Client: The target is a bacterial DNA alkylation repair protein: MRTTIAAQLEAAIAALVPWTAEPSERLRRFASEATRPRGVWCTHLASLRQAPEQALMLLEPLKADPAPYVQDSVANWLNDASKDRPQWVTDLCARWSRESPSPATTRICQHALRTLRKGQLPKEPL

The starting minibinder is: QSSAFAYILQKIPKAFEILERKPSKKAREKLIREFLRFVKEIFRSGDFSEVMRRIIHGILYQIFGVDDEEFDRILEEIR

Co-folded model of the target and the binder:
Amino acid sequence: MRTTIAAQLEAAIAALVPWTAEPSERLRRFASEATRPRGVWCTHLASLRQAPEQALMLLEPLKADPAPYVQDSVANWLNDASKDRPQWVTDLCARWSRESPSPATTRICQHALRTLRKGQLPKEPL
Amino acid sequence: QSSAFAYILQKIPKAFEILERKPSKKAREKLIREFLRFVKEIFRSGDFSEVMRRIIHGILYQIFGVDDEEFDRILEEIR
């Protein structure tokens, strides 16, 4: 049972890796957007929430993607993951910033960490 | 099951090239219906996991640009 679910997720991720090299930003964005751990309109992928490193093969090629449309999805992906694995996301963003000091990577990492930064401040009552 | 799913995903970039040429509304809907027929063929042969379902729905929404109302109409037509 566990092997079947994990194998299906691994196969889906592997099949989407070539999309990260497509000329169209819509296809590149899809590789990230479709695997978001906490997608807005679909059931959360519990396996990705617990083990986001499974998706690194999709995310690494996109860490400095020039298209804001793609950057937004990658940042939201990491923001989703930060709600369950905050240290992993923090470490990843630090690594990406060192390895790829570009405006695209900076934008991704700043947006990815937005929830953690708000969580470090007192929660404001309404 | 896994190889069939990978086969579908290999075909989507080519379908997207067609969509980039901005086909008529009817041509676009025909392309979407053809994709859904492939999906149904794979369902006939085995389990359709939540992971695969999420990706298929994502393709319809994010690549083909289908909204919920259009999705329902197309599903009823190919039922």

Consultant: Every structure and effect here comes from comparing computed predictions, not from measurement.

Client: What does I63A do in the binder's helix 3?

Consultant: Predicted binding is far weaker. I63 rests against the target's F30, whereas the alanine candidate has no reliable bound pose. A lone methyl group probably cannot reach far enough to cover this part of the target.

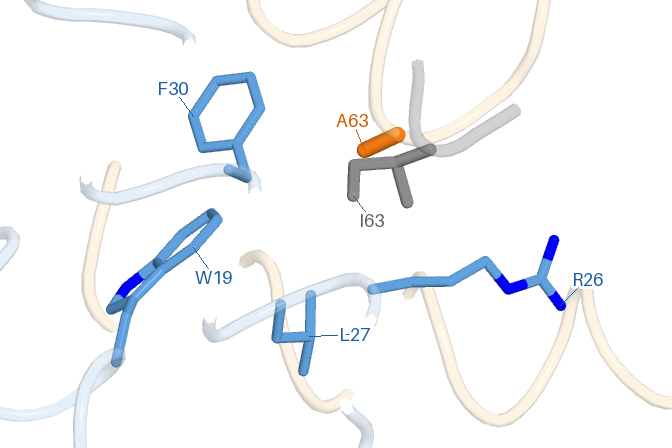
I63A is shown with the old side chain gray, the new one orange, and target W19, R26, L27 and F30 blue. Here and below, any dashes link polar atoms that lie close in one sampled model; the discussion ignores those that don't recur across predictions.

Client: And I59R, a turn earlier on that helix?

Consultant: Computed binding goes down sharply. I59 contacts the target's W19 and F30, and with arginine the binder cannot be placed with confidence. A long, charged side chain is likely hard to bury against these aromatic rings.

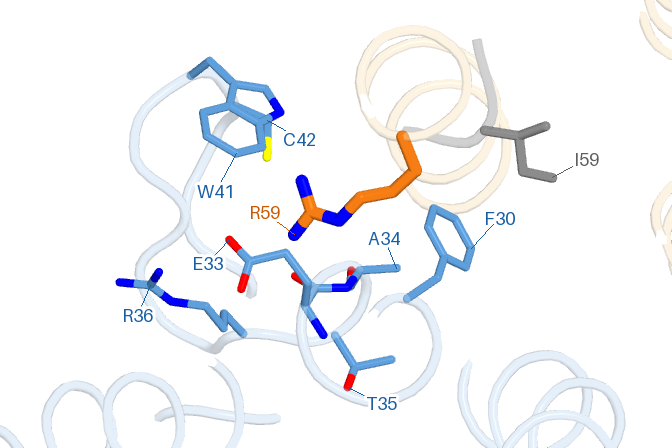
I59R is laid onto the earlier pose, near target F30, E33, A34 and W41.

Client: What about I12M in helix 1?

Consultant: It is predicted to weaken binding. Both side chains lie against the target's W19, so the contacts alone don't explain the loss. Flexible methionine may pay more to settle on the ring than isoleucine does.

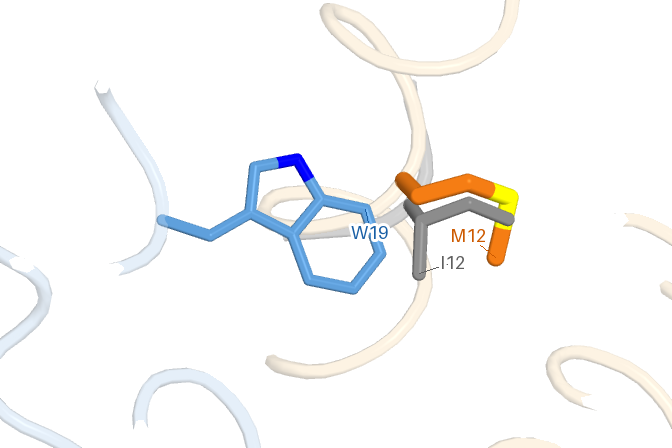
I12M is shown beside target W19.

Client: How does I12L compare with the incumbent?

Consultant: Predicted binding is much weaker. Where isoleucine meets the target's W19, leucine leaves the whole pose uncertain. The two are equal in size but branch at different carbons, which suggests that shape matters here beyond simple hydrophobicity.

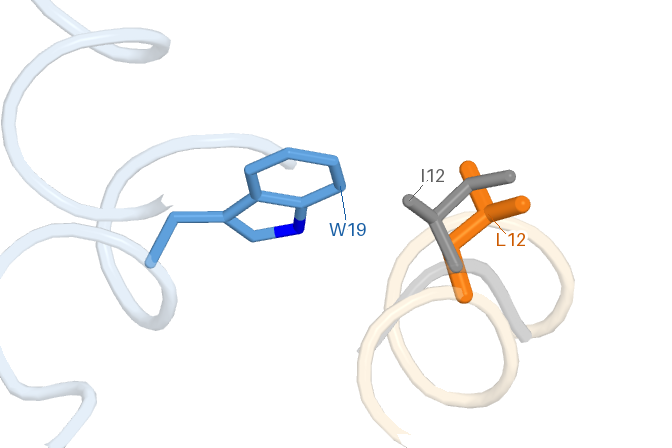
I12L is shown beside target W19.

Client: What happens with the charge reversal E50K in helix 3?

Consultant: Computed binding is about the same. E50 hydrogen-bonds to the target's T43, while lysine only grazes the target's H44. That hydrogen bond apparently contributes little, perhaps because water can satisfy the same groups.

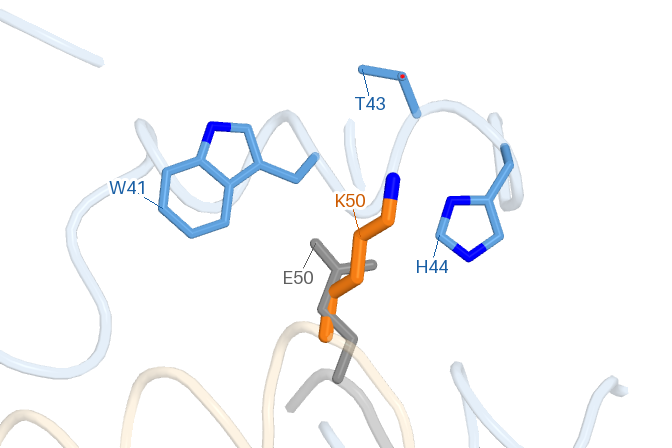
E50K appears with target W41, T43 and H44.

Client: And R54L, a turn further along?

Consultant: Predicted binding hardly moves. The arginine has no consistent partner in the incumbent, and leucine settles against the target's W41 and H44. Added nonpolar contact here seems to bring no net benefit.

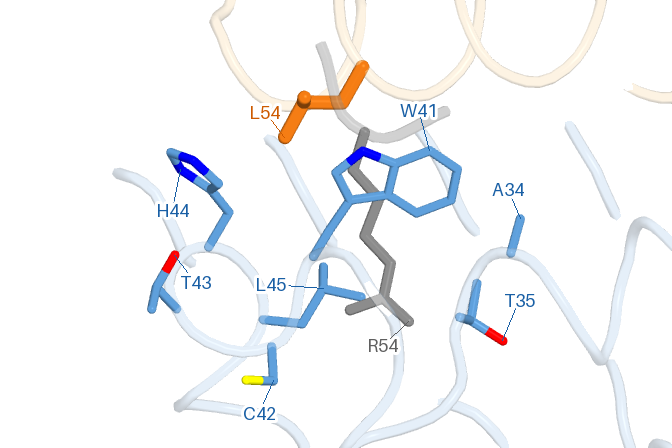
R54L appears with target residues including W41, T43, H44 and L45.

Client: What does S2K do at the start of helix 1?

Consultant: It leaves computed binding essentially unchanged. Serine and lysine both just brush the target's A11, as expected at an interface's edge, while binder E50 picks up a contact with target H44. The starting design remains the incumbent.

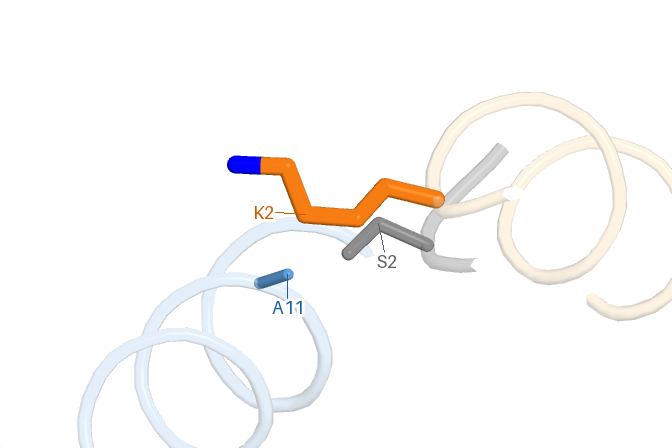
S2K is shown near target A11.

Client: How does V51I fare in helix 3?

Consultant: Predicted binding is stronger, and this candidate becomes the incumbent. Valine touches the target's L9; isoleucine keeps that contact and also reaches the target's A12 and H44. The extra carbon plausibly fills spare room while preserving valine's branching next to the backbone.

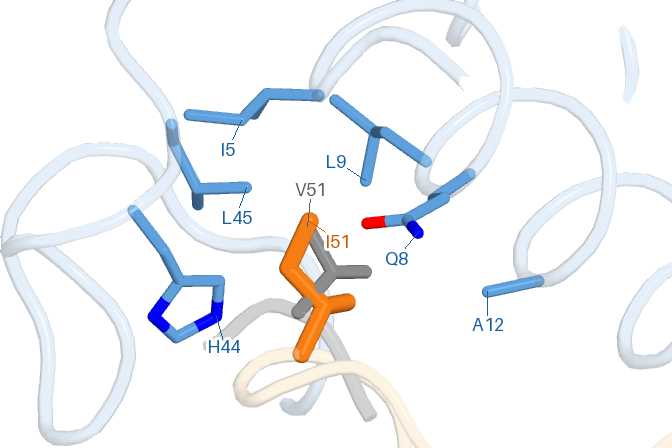
V51I is shown among target I5, Q8, L9, A12, H44 and L45.

Client: With I51 carried forward, what does P13V do in helix 1?

Consultant: Computed binding goes down a long way. Valine keeps proline's target partners, W19, E22 and L27, but the backbone hydrogen bond from binder L9 to target W19 disappears, and binder E17 comes near the target's similarly negative E22. Proline lacks a backbone NH, so it may leave the binder's L9 carbonyl, one turn earlier, free to bond with the tryptophan.

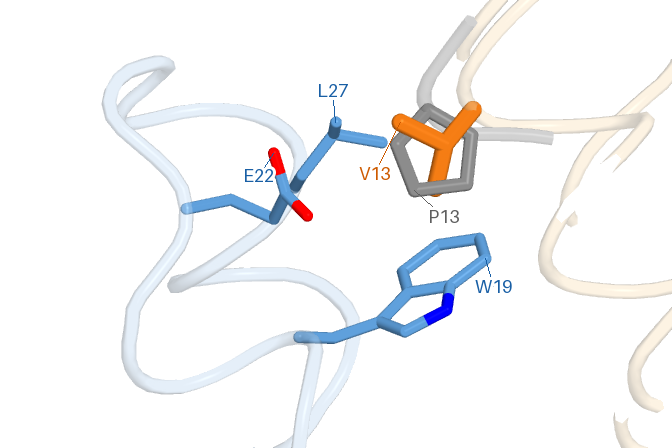
P13V appears with target W19, E22 and L27.

Client: What about Q62Y in helix 3?

Consultant: Predicted binding holds about level. Tyrosine, like glutamine, lies against the target's F30 and makes a backbone hydrogen bond with the target's R26. The ring seems to be accommodated without adding anything useful.

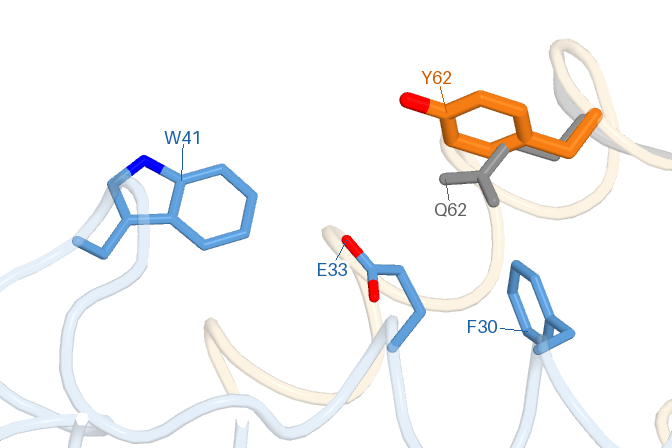
Q62Y appears with target F30, E33 and W41.

Client: And R54Y?

Consultant: There is little change in computed binding. In this incumbent R54 already leans on the target's W41, and tyrosine does likewise, while binder E50 gains contact with target H44. Position 54 appears tolerant of quite different chemistries.

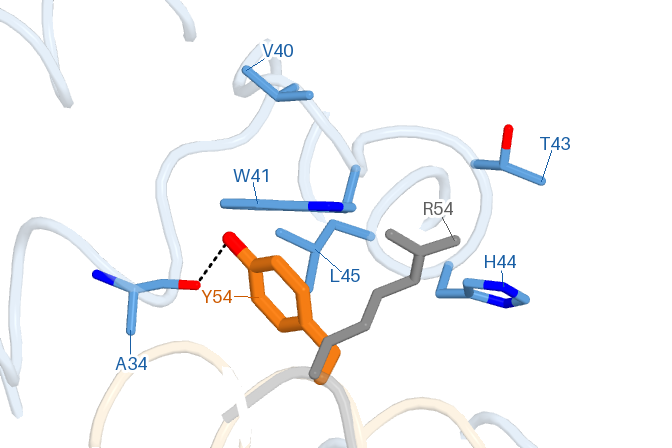
R54Y is shown near target V40, W41, T43 and H44.

Client: What comes of G58L, also in helix 3?

Consultant: Predicted binding is much the same, so the incumbent still carries only V51I. Glycine scarcely reaches the target's F30 and W41, whereas leucine nestles against both and against target A34. Binder E50 again meets target H44. The contacts don't reveal why this extra packing earns nothing.

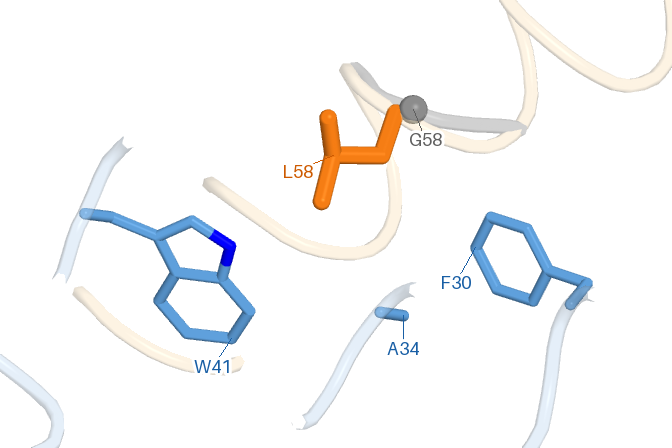
G58L is shown with target F30, A34 and W41.

Client: How does F5W do in helix 1?

Consultant: This substitution is predicted to weaken binding. Phenylalanine covers the target's A12 and A15, but tryptophan only skims its Q8 and A11. Binder S49 gains a hydrogen bond to target Q8, while binder I59 loses touch with target W19. The larger ring probably fits the alanine surface less well.

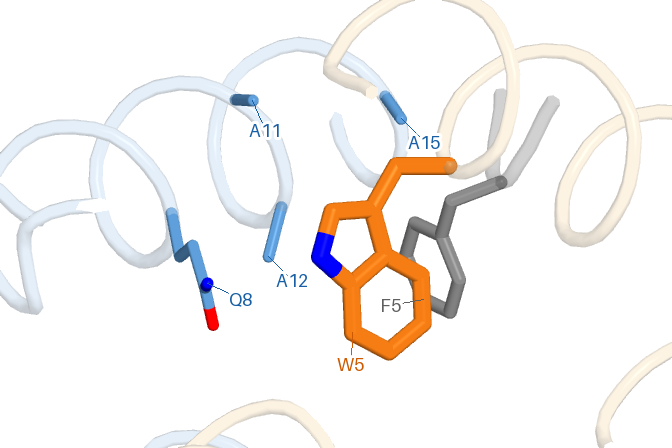
F5W appears with target Q8, A11, A12 and A15.

Client: And F5K?

Consultant: Computed binding goes down steeply. The phenyl ring that covers the target's A12 and A15 is gone, and no dependable pose emerges. Alanine methyl groups offer nothing to a charge, so lysine is presumably a poor match.

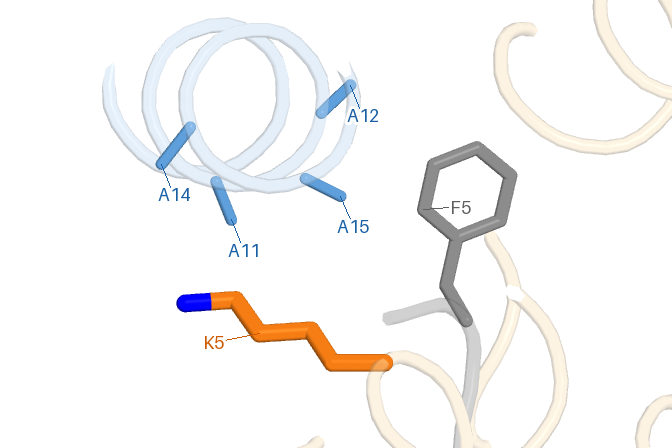
F5K is laid onto the earlier pose, beside target A11, A12, A14 and A15.

Client: What does P13G do?

Consultant: It is predicted to weaken binding greatly. Proline sits against the target's W19, E22 and L27, whereas the glycine candidate's placement is uncertain. Glycine removes the ring, adds a backbone NH and tends to loosen helices, and any of these could contribute.

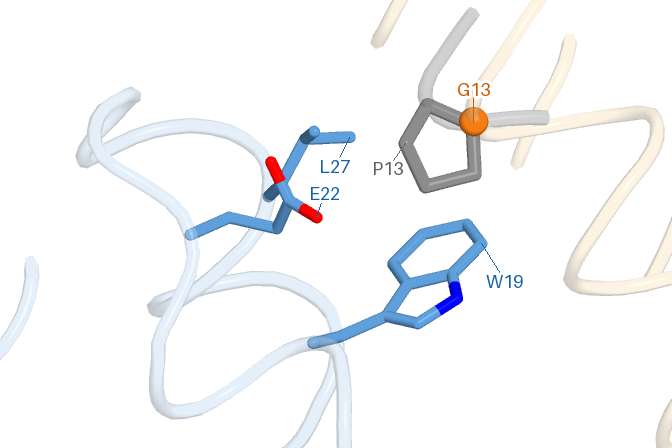
P13G is laid onto the earlier pose, beside target W19, E22 and L27.

Client: What about I59A in helix 3?

Consultant: Computed binding goes up, making V51I/I59A the incumbent. Isoleucine touches the target's W19 and F30, while alanine keeps only F30, and binder I63 trades target F30 for target R26. The smaller side chain may let the helix settle more comfortably, so a residue in contact can still be bulkier than is ideal.

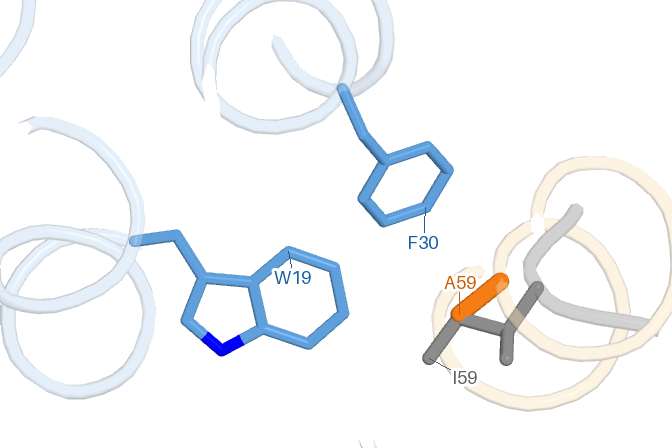
I59A is shown with target W19 and F30.

Client: On that incumbent, how does P13Y fare?

Consultant: Predicted binding is far weaker. Tyrosine retains the target's W19, E22 and L27 and adds a hydrogen bond to E22, but the binder moves. Its F5 leaves target A15 for Q8 and A11, its I12 gains target F30, and its F16 loses target S24. As with valine, the backbone bond from binder L9 to target W19 is lost, supporting the idea that proline preserves this geometry.

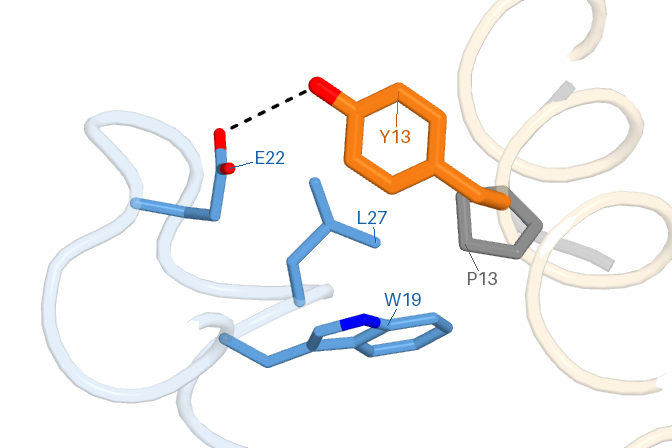
P13Y is shown with the old binder laid onto the new pose, near target W19, E22 and L27.

Client: Which candidate is best overall?

Consultant: V51I/I59A, whose predicted binding is stronger than the starting design's and whose interface is modelled with confidence.

Its sequence is: QSSAFAYILQKIPKAFEILERKPSKKAREKLIREFLRFVKEIFRSGDFSEIMRRIIHGALYQIFGVDDEEFDRILEEIR

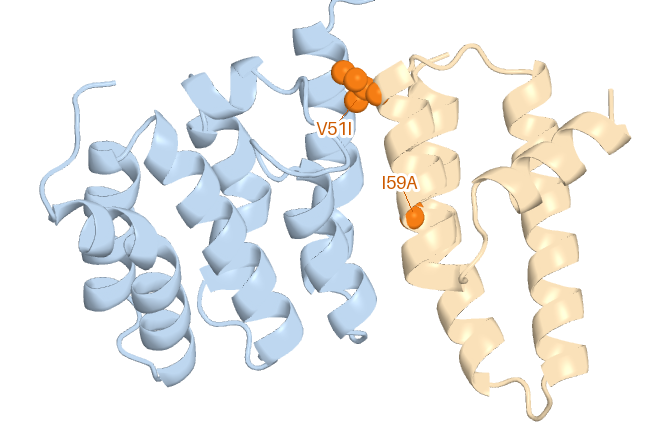
The whole final complex is shown with the target pale blue, the binder pale orange, and the V51I/I59A side chains as orange spheres.

Client: What does this target want from a binder?

Consultant: The predictions favor two helices with closely fitted nonpolar side chains around the target's W19, L27 and F30. On binder helix 1, that means phenylalanine at 5 over the target's alanines, isoleucine at 12 and proline at 13. Binder L9 contacts target A15, L16 and W19, and binder F16 contacts target S24, R26 and L27, though neither is varied here.

On helix 3, they favor isoleucine at 51, although its contacts are not evident in the final interface, little bulk at 59, and isoleucine at 63, which ends up against target W19, R26 and L27. Binder I55, A59 and Q62 share the target's F30. The substitutions at binder positions 2, 50, 54, 58 and 62 make little predicted difference. The predictions argue against positive charge at 5 or 59, a larger ring at 5, reshaping I12, trimming I63 to alanine and replacing P13.